Editing an antibody Fv against a Bacillota RNA-binding protein

An aspartate at the end of a helix, flanked by hydrophobic side chains and glutamates, marked the site on this target, an RNA-binding protein from Bacillota. All structures and binding effects described here were computed, not measured in a laboratory.

Target sequence: MEVIKLRDEFIKLGQALKAANLVGSGVEAKMVIQDGEVLVNGEVCTQRGKKLYSGDTVTFADQTIKIEE

Starting Fv: VH: EVQLQQSGAELVRAGSSVKMSCKASGYTFTEYFMNWVKQRPGQGLEWIGYIFAELNRIKYNEKFKGKTTLTVDKSSSTAYMQLRSLTSEDSAVYFCARQDLDSGPQGMAYWGQGTTLTVSS VL: DIQMTQTTSSLSASLGDRVTISCRASQDIGNLLNWYQQKPDGTVKLLIYYADKLHSGVPSRFSGSGSGTDYSLTISNLEQEDIATYFCQQSYGGTRTFGGGTKLEIK

Modelled complex:
């Protein structure tokens, strides 16, 4: 499981996907999020600007990342 | 106006391959999903996959991985679907369908007329 | 995979009737549910998206409802042109699964 370390209080969902190299661009992040392909804490999230805090998980393309402080 | 024009009916032998086309017009081809959907005679609809041409991103229904290959030709605004190792179970009408994005998936609003495939032994 | 069940495979009704077609998902799909009409000639049209949003150009006698696992398409004031098969389809998690369809006939 890949881990994303927070630099601030939170990271937005689109930024997290880019930081994990799961997408190559903001356009790709928007596309896969709005298509319902991304899960946050096990549920589909279609909001690219969803704030993720320590302990949150993101699943996309059969990979799960965890957000940690 | 959005139009999806599919290639004509095919009669092919079992074990062979076929490639069918879906020519798009009336919109910016690279900015939308192109889905493919299968319908066996007298049966329901089954999603095969999509291709998103701008990023050349492809997603398949797991059932159709290995059976199908989705491609595009951006210069002609045409999507293609190839089916390999044909059997009688592949005899069906195949649709292409454009899907928009907004605040989530918005259904397949524009459909082609369908291509009928008949696989003979 | 998420399974979509339309328990009623065919339905007969009279002109002017109100009919309701049901669709059940094997899990909560967060209203990521669409309805399609397929005419006898094979033509397919989107009717409803996001469970209850009417697609542009679709007559207002069509409406969608439901949430979670249970969804419905309602057709009020049934007309001859409504002879068709109706499919639900989920879009949760980037996959797409259709229900088996409900064939509507006018008696």
């Amino acid at each position: 499981m890949e881990v994303i370390k927070l630099r601030d209080e939170f990271i937005k969902l689109g930024q997290a996907l880019k930081a994990a190299n799961l997408v190559g661009s903001g356009v790709e992040a928007k596309m896969v999020i709005q298509d319902g392909e991304v899960l946050v804490n096990g549920e589909v999230c279609t909001q690219r600007g969803k704030k993720l805090y320590s302990g949150d998980t993101v699943t996309f393309a059969d990979q799960t990342i965890k957000i940690e402080e | 106006e959005v139009q999806l024009q599919q290639s004509g009916a095919e009669l092919v032998r079992a074990g062979s391959s076929v490639k069918m086309s879906c020519k798009a017009s009336g919109y910016t081809f690279t900015e939308y999903f192109m889905n493919w959907v299968k319908q066996r005679p007298g049966q329901g609809l089954e999603w095969i996959g999509y291709i998103f041409a701008e990023l050349n991103r492809i997603k398949y229904n797991e059932k159709f991985k290995g059976k199908t290959t989705l491609t595009v030709d951006k210069s002609s605004s045409t999507a293609y679907m190839q089916l390999r190792s044909l059997t009688s179970e592949d005899s069906a009408v195949y649709f292409c369908a454009r899907q928009d994005l907004d605040s989530g998936p918005q259904g397949m609003a524009y459909w082609g007329q369908g291509t009928t495939l008949t696989v003979s032994s | 995979d998420i399974q979509m069940t339309q328990t009623t495979s065919s339905l007969s009704a009279s002109l002017g009737d109100r009919v309701t077609i049901s669709c059940r998902a094997s899990q909560d799909i967060g209203n990521l549910l669409n309805w399609y009409q397929q005419k006898p000639d094979g033509t397919v049209k989107l009717l409803i998206y996001y469970a209850d949003k009417l697609h542009s150009g679709v007559p207002s006698r069509f409406s969608g409802s439901g949430s979670g696992t249970d969804y419905s398409l309602t057709i009020s004031n049934l007309e001859q042109e409504d002879i068709a098969t109706y499919f639900c389809q989920q879009s949760y998690g980037g996959t797409r699964t259709f229900g088996g369809g409900t064939k509507l006939e006018i008696k």

Residues are numbered sequentially along each chain, not by an antibody scheme. HC and LC mark the binder's heavy and light chains, and unmarked residues belong to the target. That aspartate, Asp35, began with a hydrogen bond to HC Gln99 and a salt bridge to LC Arg96. Each trial edited the template, meaning the best design so far.

HC F33R replaced a CDR-H1 phenylalanine that rested on Met31 and Asp35. Versus the template, this variant was predicted to be the weaker binder. The arginine formed salt bridges with Asp35 and Glu37, but the pose shifted and HC Arg57 lost Val32 and Glu37. The new charge pairs apparently could not repay the lost packing.

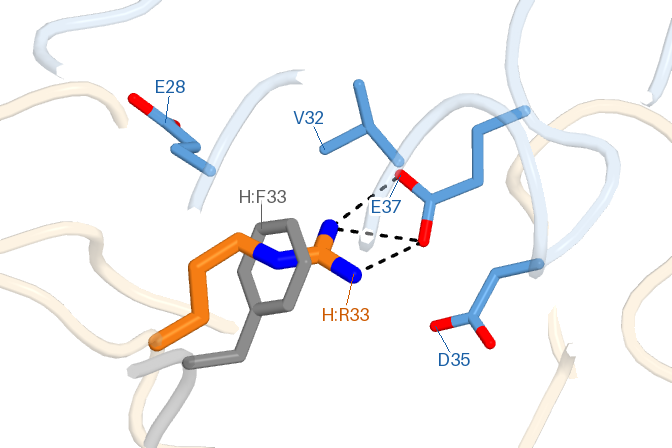
HC F33R near Glu28, Val32, Asp35 and Glu37, with the old side chain gray, the new one orange and target residues blue. The close-ups each come from a single predicted structure, whose polar contacts are dashed; the text follows the consensus of the predictions, so the two can differ.

HC D102Q changed a CDR-H3 aspartate with no steady target contact. The edit pushed predicted binding upward and entered the template. The glutamine made no steady contact either, so contacts did not explain the gain. Removing a negative charge near an acidic site may have eased repulsion.

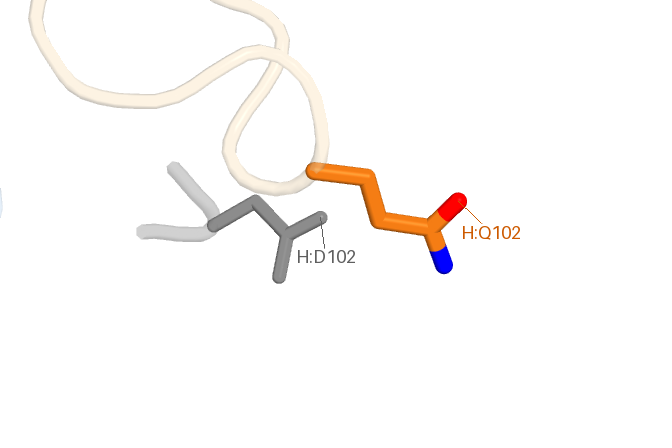
HC D102Q, with no target residue close enough to be drawn.

HC F33R+F52L replaced two rings that lay against Met31, the first also touching Asp35. With both edits in place, the modelled target was engaged less well than by the template. Both new residues touched Met31, and the arginine again paired with Asp35 and Glu37 while HC Arg57 lost its hold there on Glu37. The two arginines may have competed, though the leucine's share could not be isolated.

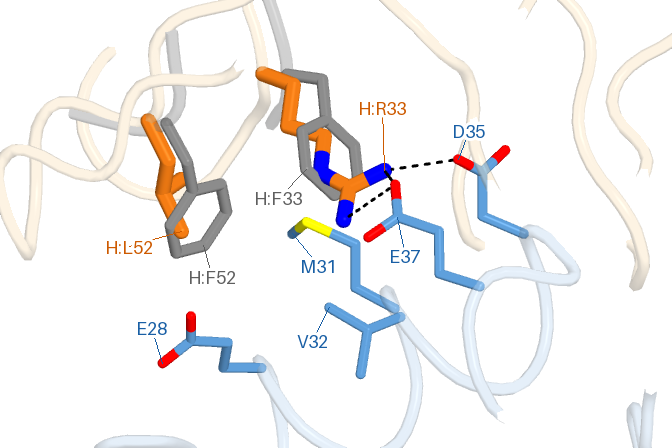
HC F33R+F52L near Glu28, Met31, Val32, Asp35 and Glu37.

HC L55M+S103Y changed a CDR-H2 leucine that touched Glu28 and a CDR-H3 serine without steady contact. The variant was expected to bind more tightly and became the template. The methionine reached Gly24 as well as Glu28, while the tyrosine made no steady contact. The HC Gln102 backbone gained a hydrogen bond to Lys30, and HC Arg57 left Glu37. Broader packing may have helped, but neither edit could be credited alone.

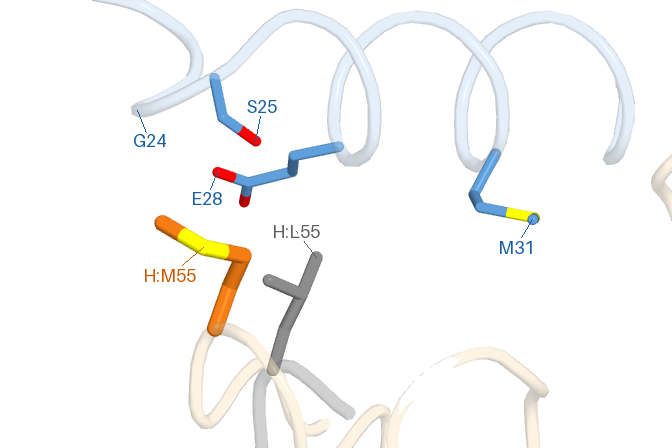
HC L55M near Gly24, Ser25, Glu28 and Met31.

HC Q102H+G104A altered that glutamine, with its backbone bond to Lys30, and a glycine that grazed Gln34. The computed consequence for complex formation was a loss. The histidine only brushed Lys30, the alanine found no steady partner, and HC Pro105 lost Thr46. Either edit could have disturbed the shape of CDR-H3.

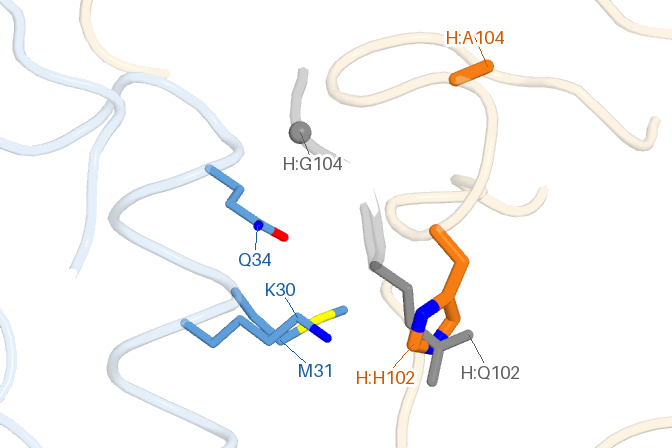
HC Q102H+G104A near Lys30, Met31 and Gln34.

HC M55L+R57Y changed the methionine on Gly24 and Glu28, and an arginine that now paired with Glu28 and lay against Phe60. This variant was predicted to be a much weaker binder than the template. The leucine kept only Glu28, and the tyrosine kept Phe60 while hydrogen-bonding to Glu28 and the Leu22 backbone. The pose shifted, pulling HC Phe33 off Met31 and Asp35. Losing the salt bridge plausibly contributed.

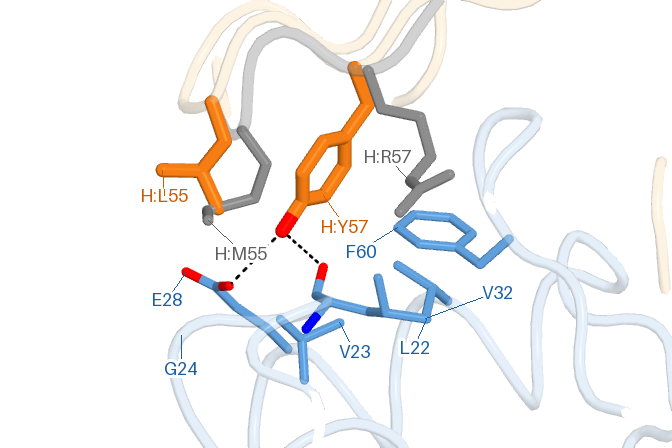
HC M55L+R57Y near Leu22, Val23, Gly24, Glu28, Val32 and Phe60.

HC F52L, now alone, shrank a CDR-H2 residue that touched Glu28 and Met31. It moved computed binding upward and was carried forward. The leucine kept Met31, HC Met55 traded Gly24 for Val27, and CDR-H3 gave up its Lys30 bond but met Asp35 through HC Pro105 and the HC Gln106 backbone. The smaller side chain perhaps let the loops settle around the helix.

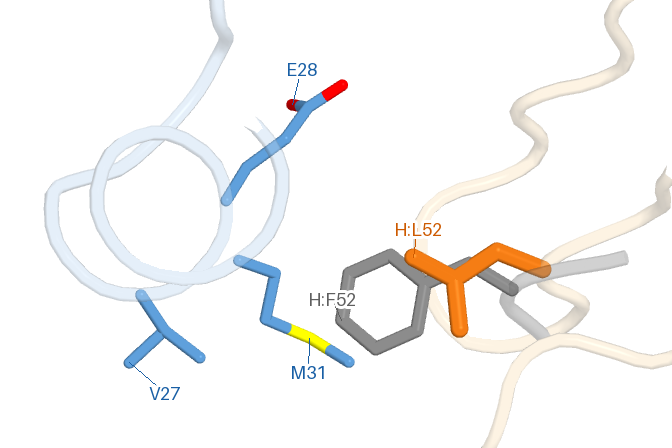
HC F52L near Val27, Glu28 and Met31.

LC L32F enlarged a CDR-L1 leucine that sat on Val44. With it in place, the target was predicted to be held less well. The ring kept Val44 and added Thr46, so the contacts offered no explanation. Touching more of the target did not guarantee a better fit.

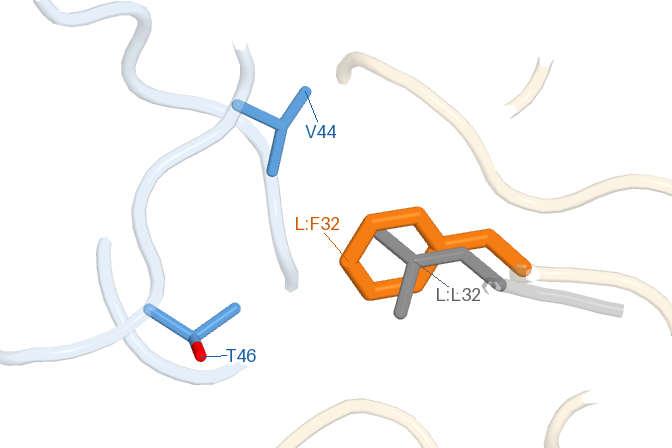
LC L32F near Val44 and Thr46.

HC F33Y+R57Q changed the ring on Met31 and Asp35, together with the arginine that bonded to Glu28 and the Leu22 backbone and rested on Val32 and Phe60. The variant was expected to bind far less tightly. No reliable pose emerged, so new contacts could not be read. A crowded hydroxyl and the missing positive charge were both possible causes.

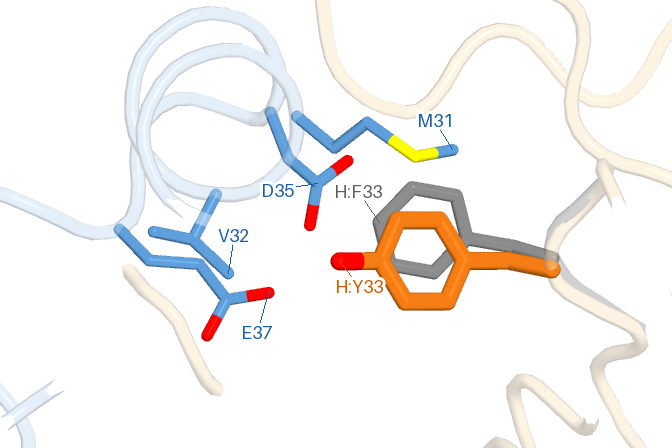
HC F33Y+R57Q laid onto the template's pose, near Met31, Val32, Asp35 and Glu37.

LC G93P replaced a CDR-L3 glycine whose backbone hydrogen-bonded to that of Gly36. The predicted effect on complex formation was a loss. The proline packed against Glu37, Leu39 and Val44, but the Gly36 bond disappeared and HC Leu101 lost Asp35. Proline lacks an amide hydrogen and restricts the backbone, which may have suited this close approach poorly.

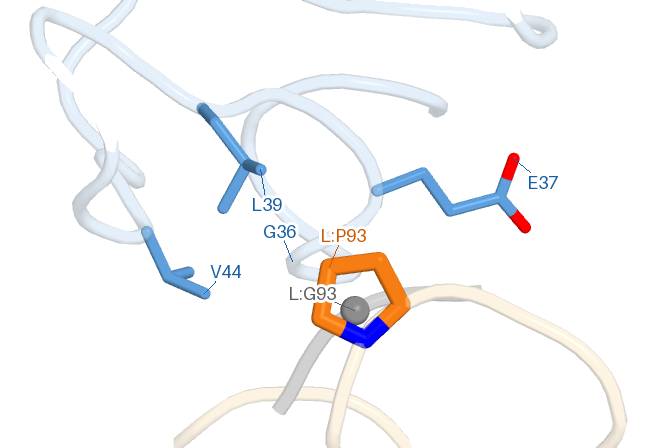
LC G93P near Gly36, Glu37, Leu39 and Val44.

HC L101E put a charge in place of a CDR-H3 leucine covering Met31, Gln34 and Asp35. Against the template, it was modelled as the weaker binder. The glutamate kept only Met31, and both HC Gln99 and HC Pro105 lost Asp35. A carboxylate so near that aspartate was probably repelled.

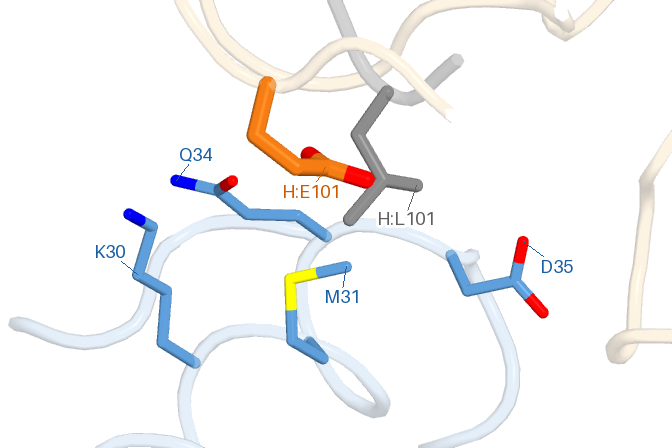
HC L101E near Lys30, Met31, Gln34 and Asp35.

HC Q106H changed a CDR-H3 glutamine that hydrogen-bonded to Asp35 through its own backbone and also bonded to the aspartate's backbone. The edit drove predicted binding sharply downward. The histidine hardly reached Asp35, the pose shifted, and LC Leu32 lost Val44. A rigid ring probably could not reproduce the geometry of the flexible amide.

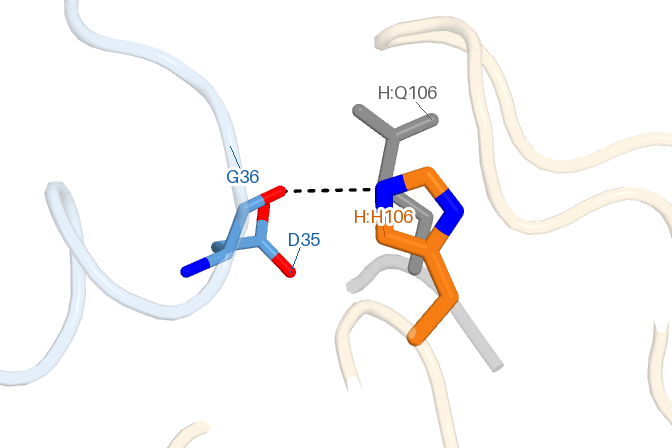
HC Q106H near Asp35 and Gly36.

HC Y50H+R57E replaced a CDR-H2 tyrosine that packed against and hydrogen-bonded to Glu37, and the arginine spanning Leu22, Glu28, Val32 and Phe60. In the model, the target was engaged far worse than by the template. The pose was too uncertain to interpret. A glutamate would be expected to repel Glu28, and the shorter histidine might miss Glu37, but their effects were not separated.

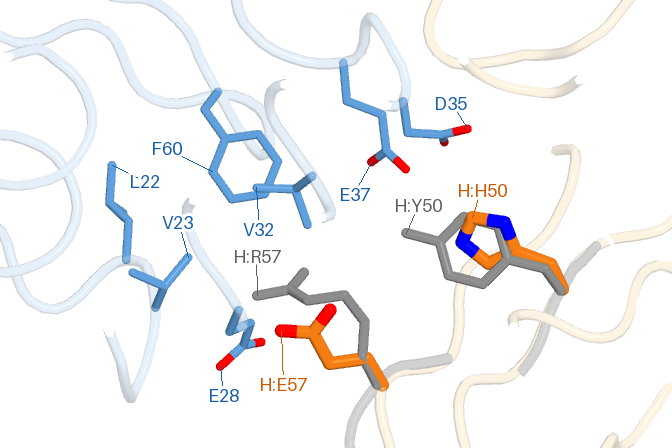
HC Y50H+R57E laid onto the template's pose, near Leu22, Val23, Glu28, Val32, Asp35, Glu37 and Phe60.

HC F33L+LC Y50F changed the ring on Met31 and Asp35 and a CDR-L2 tyrosine that skimmed Thr46. This binder was expected to hold the target less tightly. The leucine kept Asp35 but lost Met31, the new phenylalanine had no steady contact, and HC Gln99 lost its Asp35 bond. Thinner packing on the helix was a plausible cause, though the LC edit may also have counted.

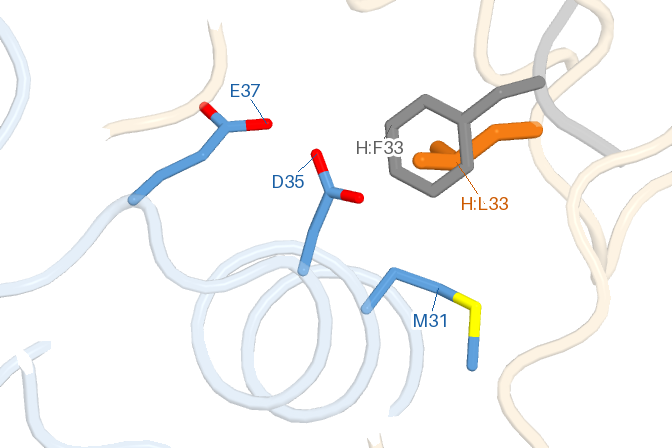
HC F33L near Met31, Asp35 and Glu37.

LC Y92Q replaced a CDR-L3 tyrosine that lay across Glu43 and Val44 and hydrogen-bonded to the Val44 backbone. The computed result for complex formation was a large loss. The glutamine scarcely touched Val44. This target loop seemed to need the reach and broad face of the tyrosine.

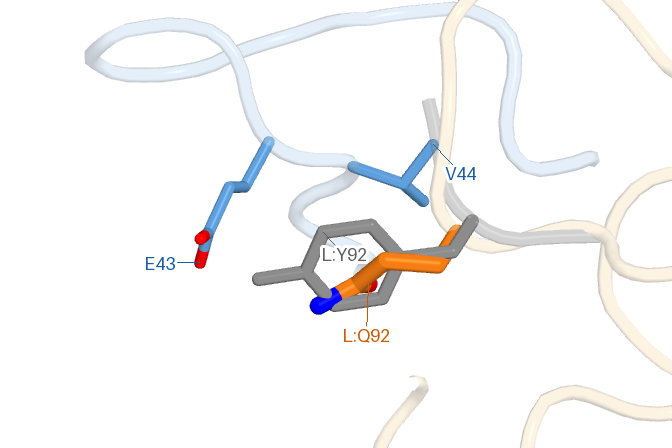
LC Y92Q near Glu43 and Val44.

LC G93R returned to the glycine bonded to the Gly36 backbone. Versus the template, the variant was predicted to bind more weakly. The arginine kept that bond and added Leu39, yet HC Leu101 and HC Pro105 lost Asp35. Since proline had also fared worse, added bulk here may have nudged the Fv out of its preferred fit, whether or not the bond survived.

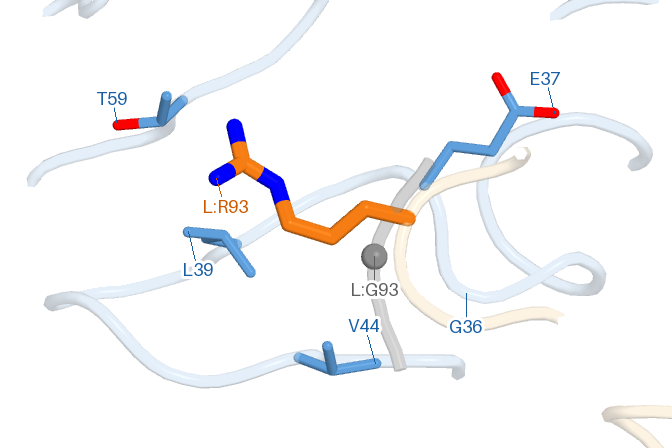
LC G93R near Gly36, Glu37, Leu39, Val44 and Thr59.

HC M55F+K59N changed the methionine on Val27 and Glu28 and a CDR-H2 lysine that grazed Glu37. The pair pushed predicted binding upward and became the template. The phenylalanine kept both partners, and the asparagine likewise only grazed Glu37, so the contacts left the gain unexplained. A ring may have covered Val27 better, but neither edit was tested alone.

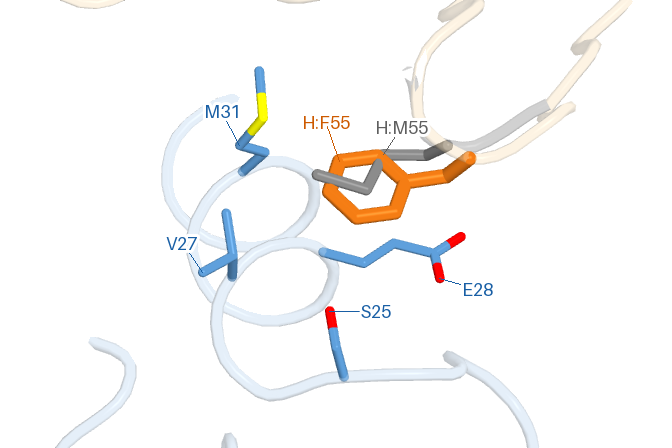
HC M55F near Ser25, Val27, Glu28 and Met31.

That template was the best design overall, carrying HC F52L+L55F+K59N+D102Q+S103Y with the LC unchanged. It was predicted to bind far better than the starting Fv, with a confidently modelled interface.

Final Fv: VH: EVQLQQSGAELVRAGSSVKMSCKASGYTFTEYFMNWVKQRPGQGLEWIGYILAEFNRINYNEKFKGKTTLTVDKSSSTAYMQLRSLTSEDSAVYFCARQDLQYGPQGMAYWGQGTTLTVSS VL: DIQMTQTTSSLSASLGDRVTISCRASQDIGNLLNWYQQKPDGTVKLLIYYADKLHSGVPSRFSGSGSGTDYSLTISNLEQEDIATYFCQQSYGGTRTFGGGTKLEIK

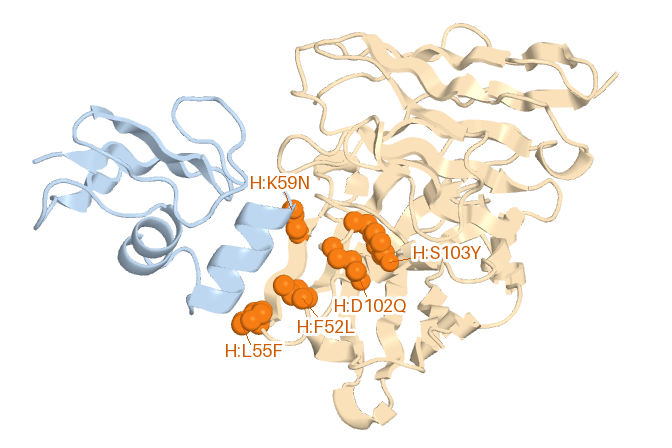
The final complex, with the target pale blue, the binder pale orange and side chains that differ from the start as orange spheres.

The predictions favored a binder that surrounded Asp35 with polar partners, namely HC Gln99, HC Gln106 and LC Arg96, and covered the neighboring helix with hydrophobic side chains. That cover came from phenylalanine at HC 33, leucine at HC 52 and HC 101, and phenylalanine or methionine at HC 55. Around it, they favored HC Arg57 against Glu28, HC Tyr50 against Glu37, LC Tyr92 and LC Leu32 on Val44, and glycine at LC 93 beside Gly36. Every variant lacking HC Arg57 fared far worse, although each carried a second edit.

The predictions disfavored acidic residues at HC 101 and HC 102, arginine at HC 33 despite its salt bridges, histidine at HC 106, glutamine at LC 92, and extra bulk at LC 32 or LC 93. New contacts tended not to pay when they disturbed the arrangement around Asp35.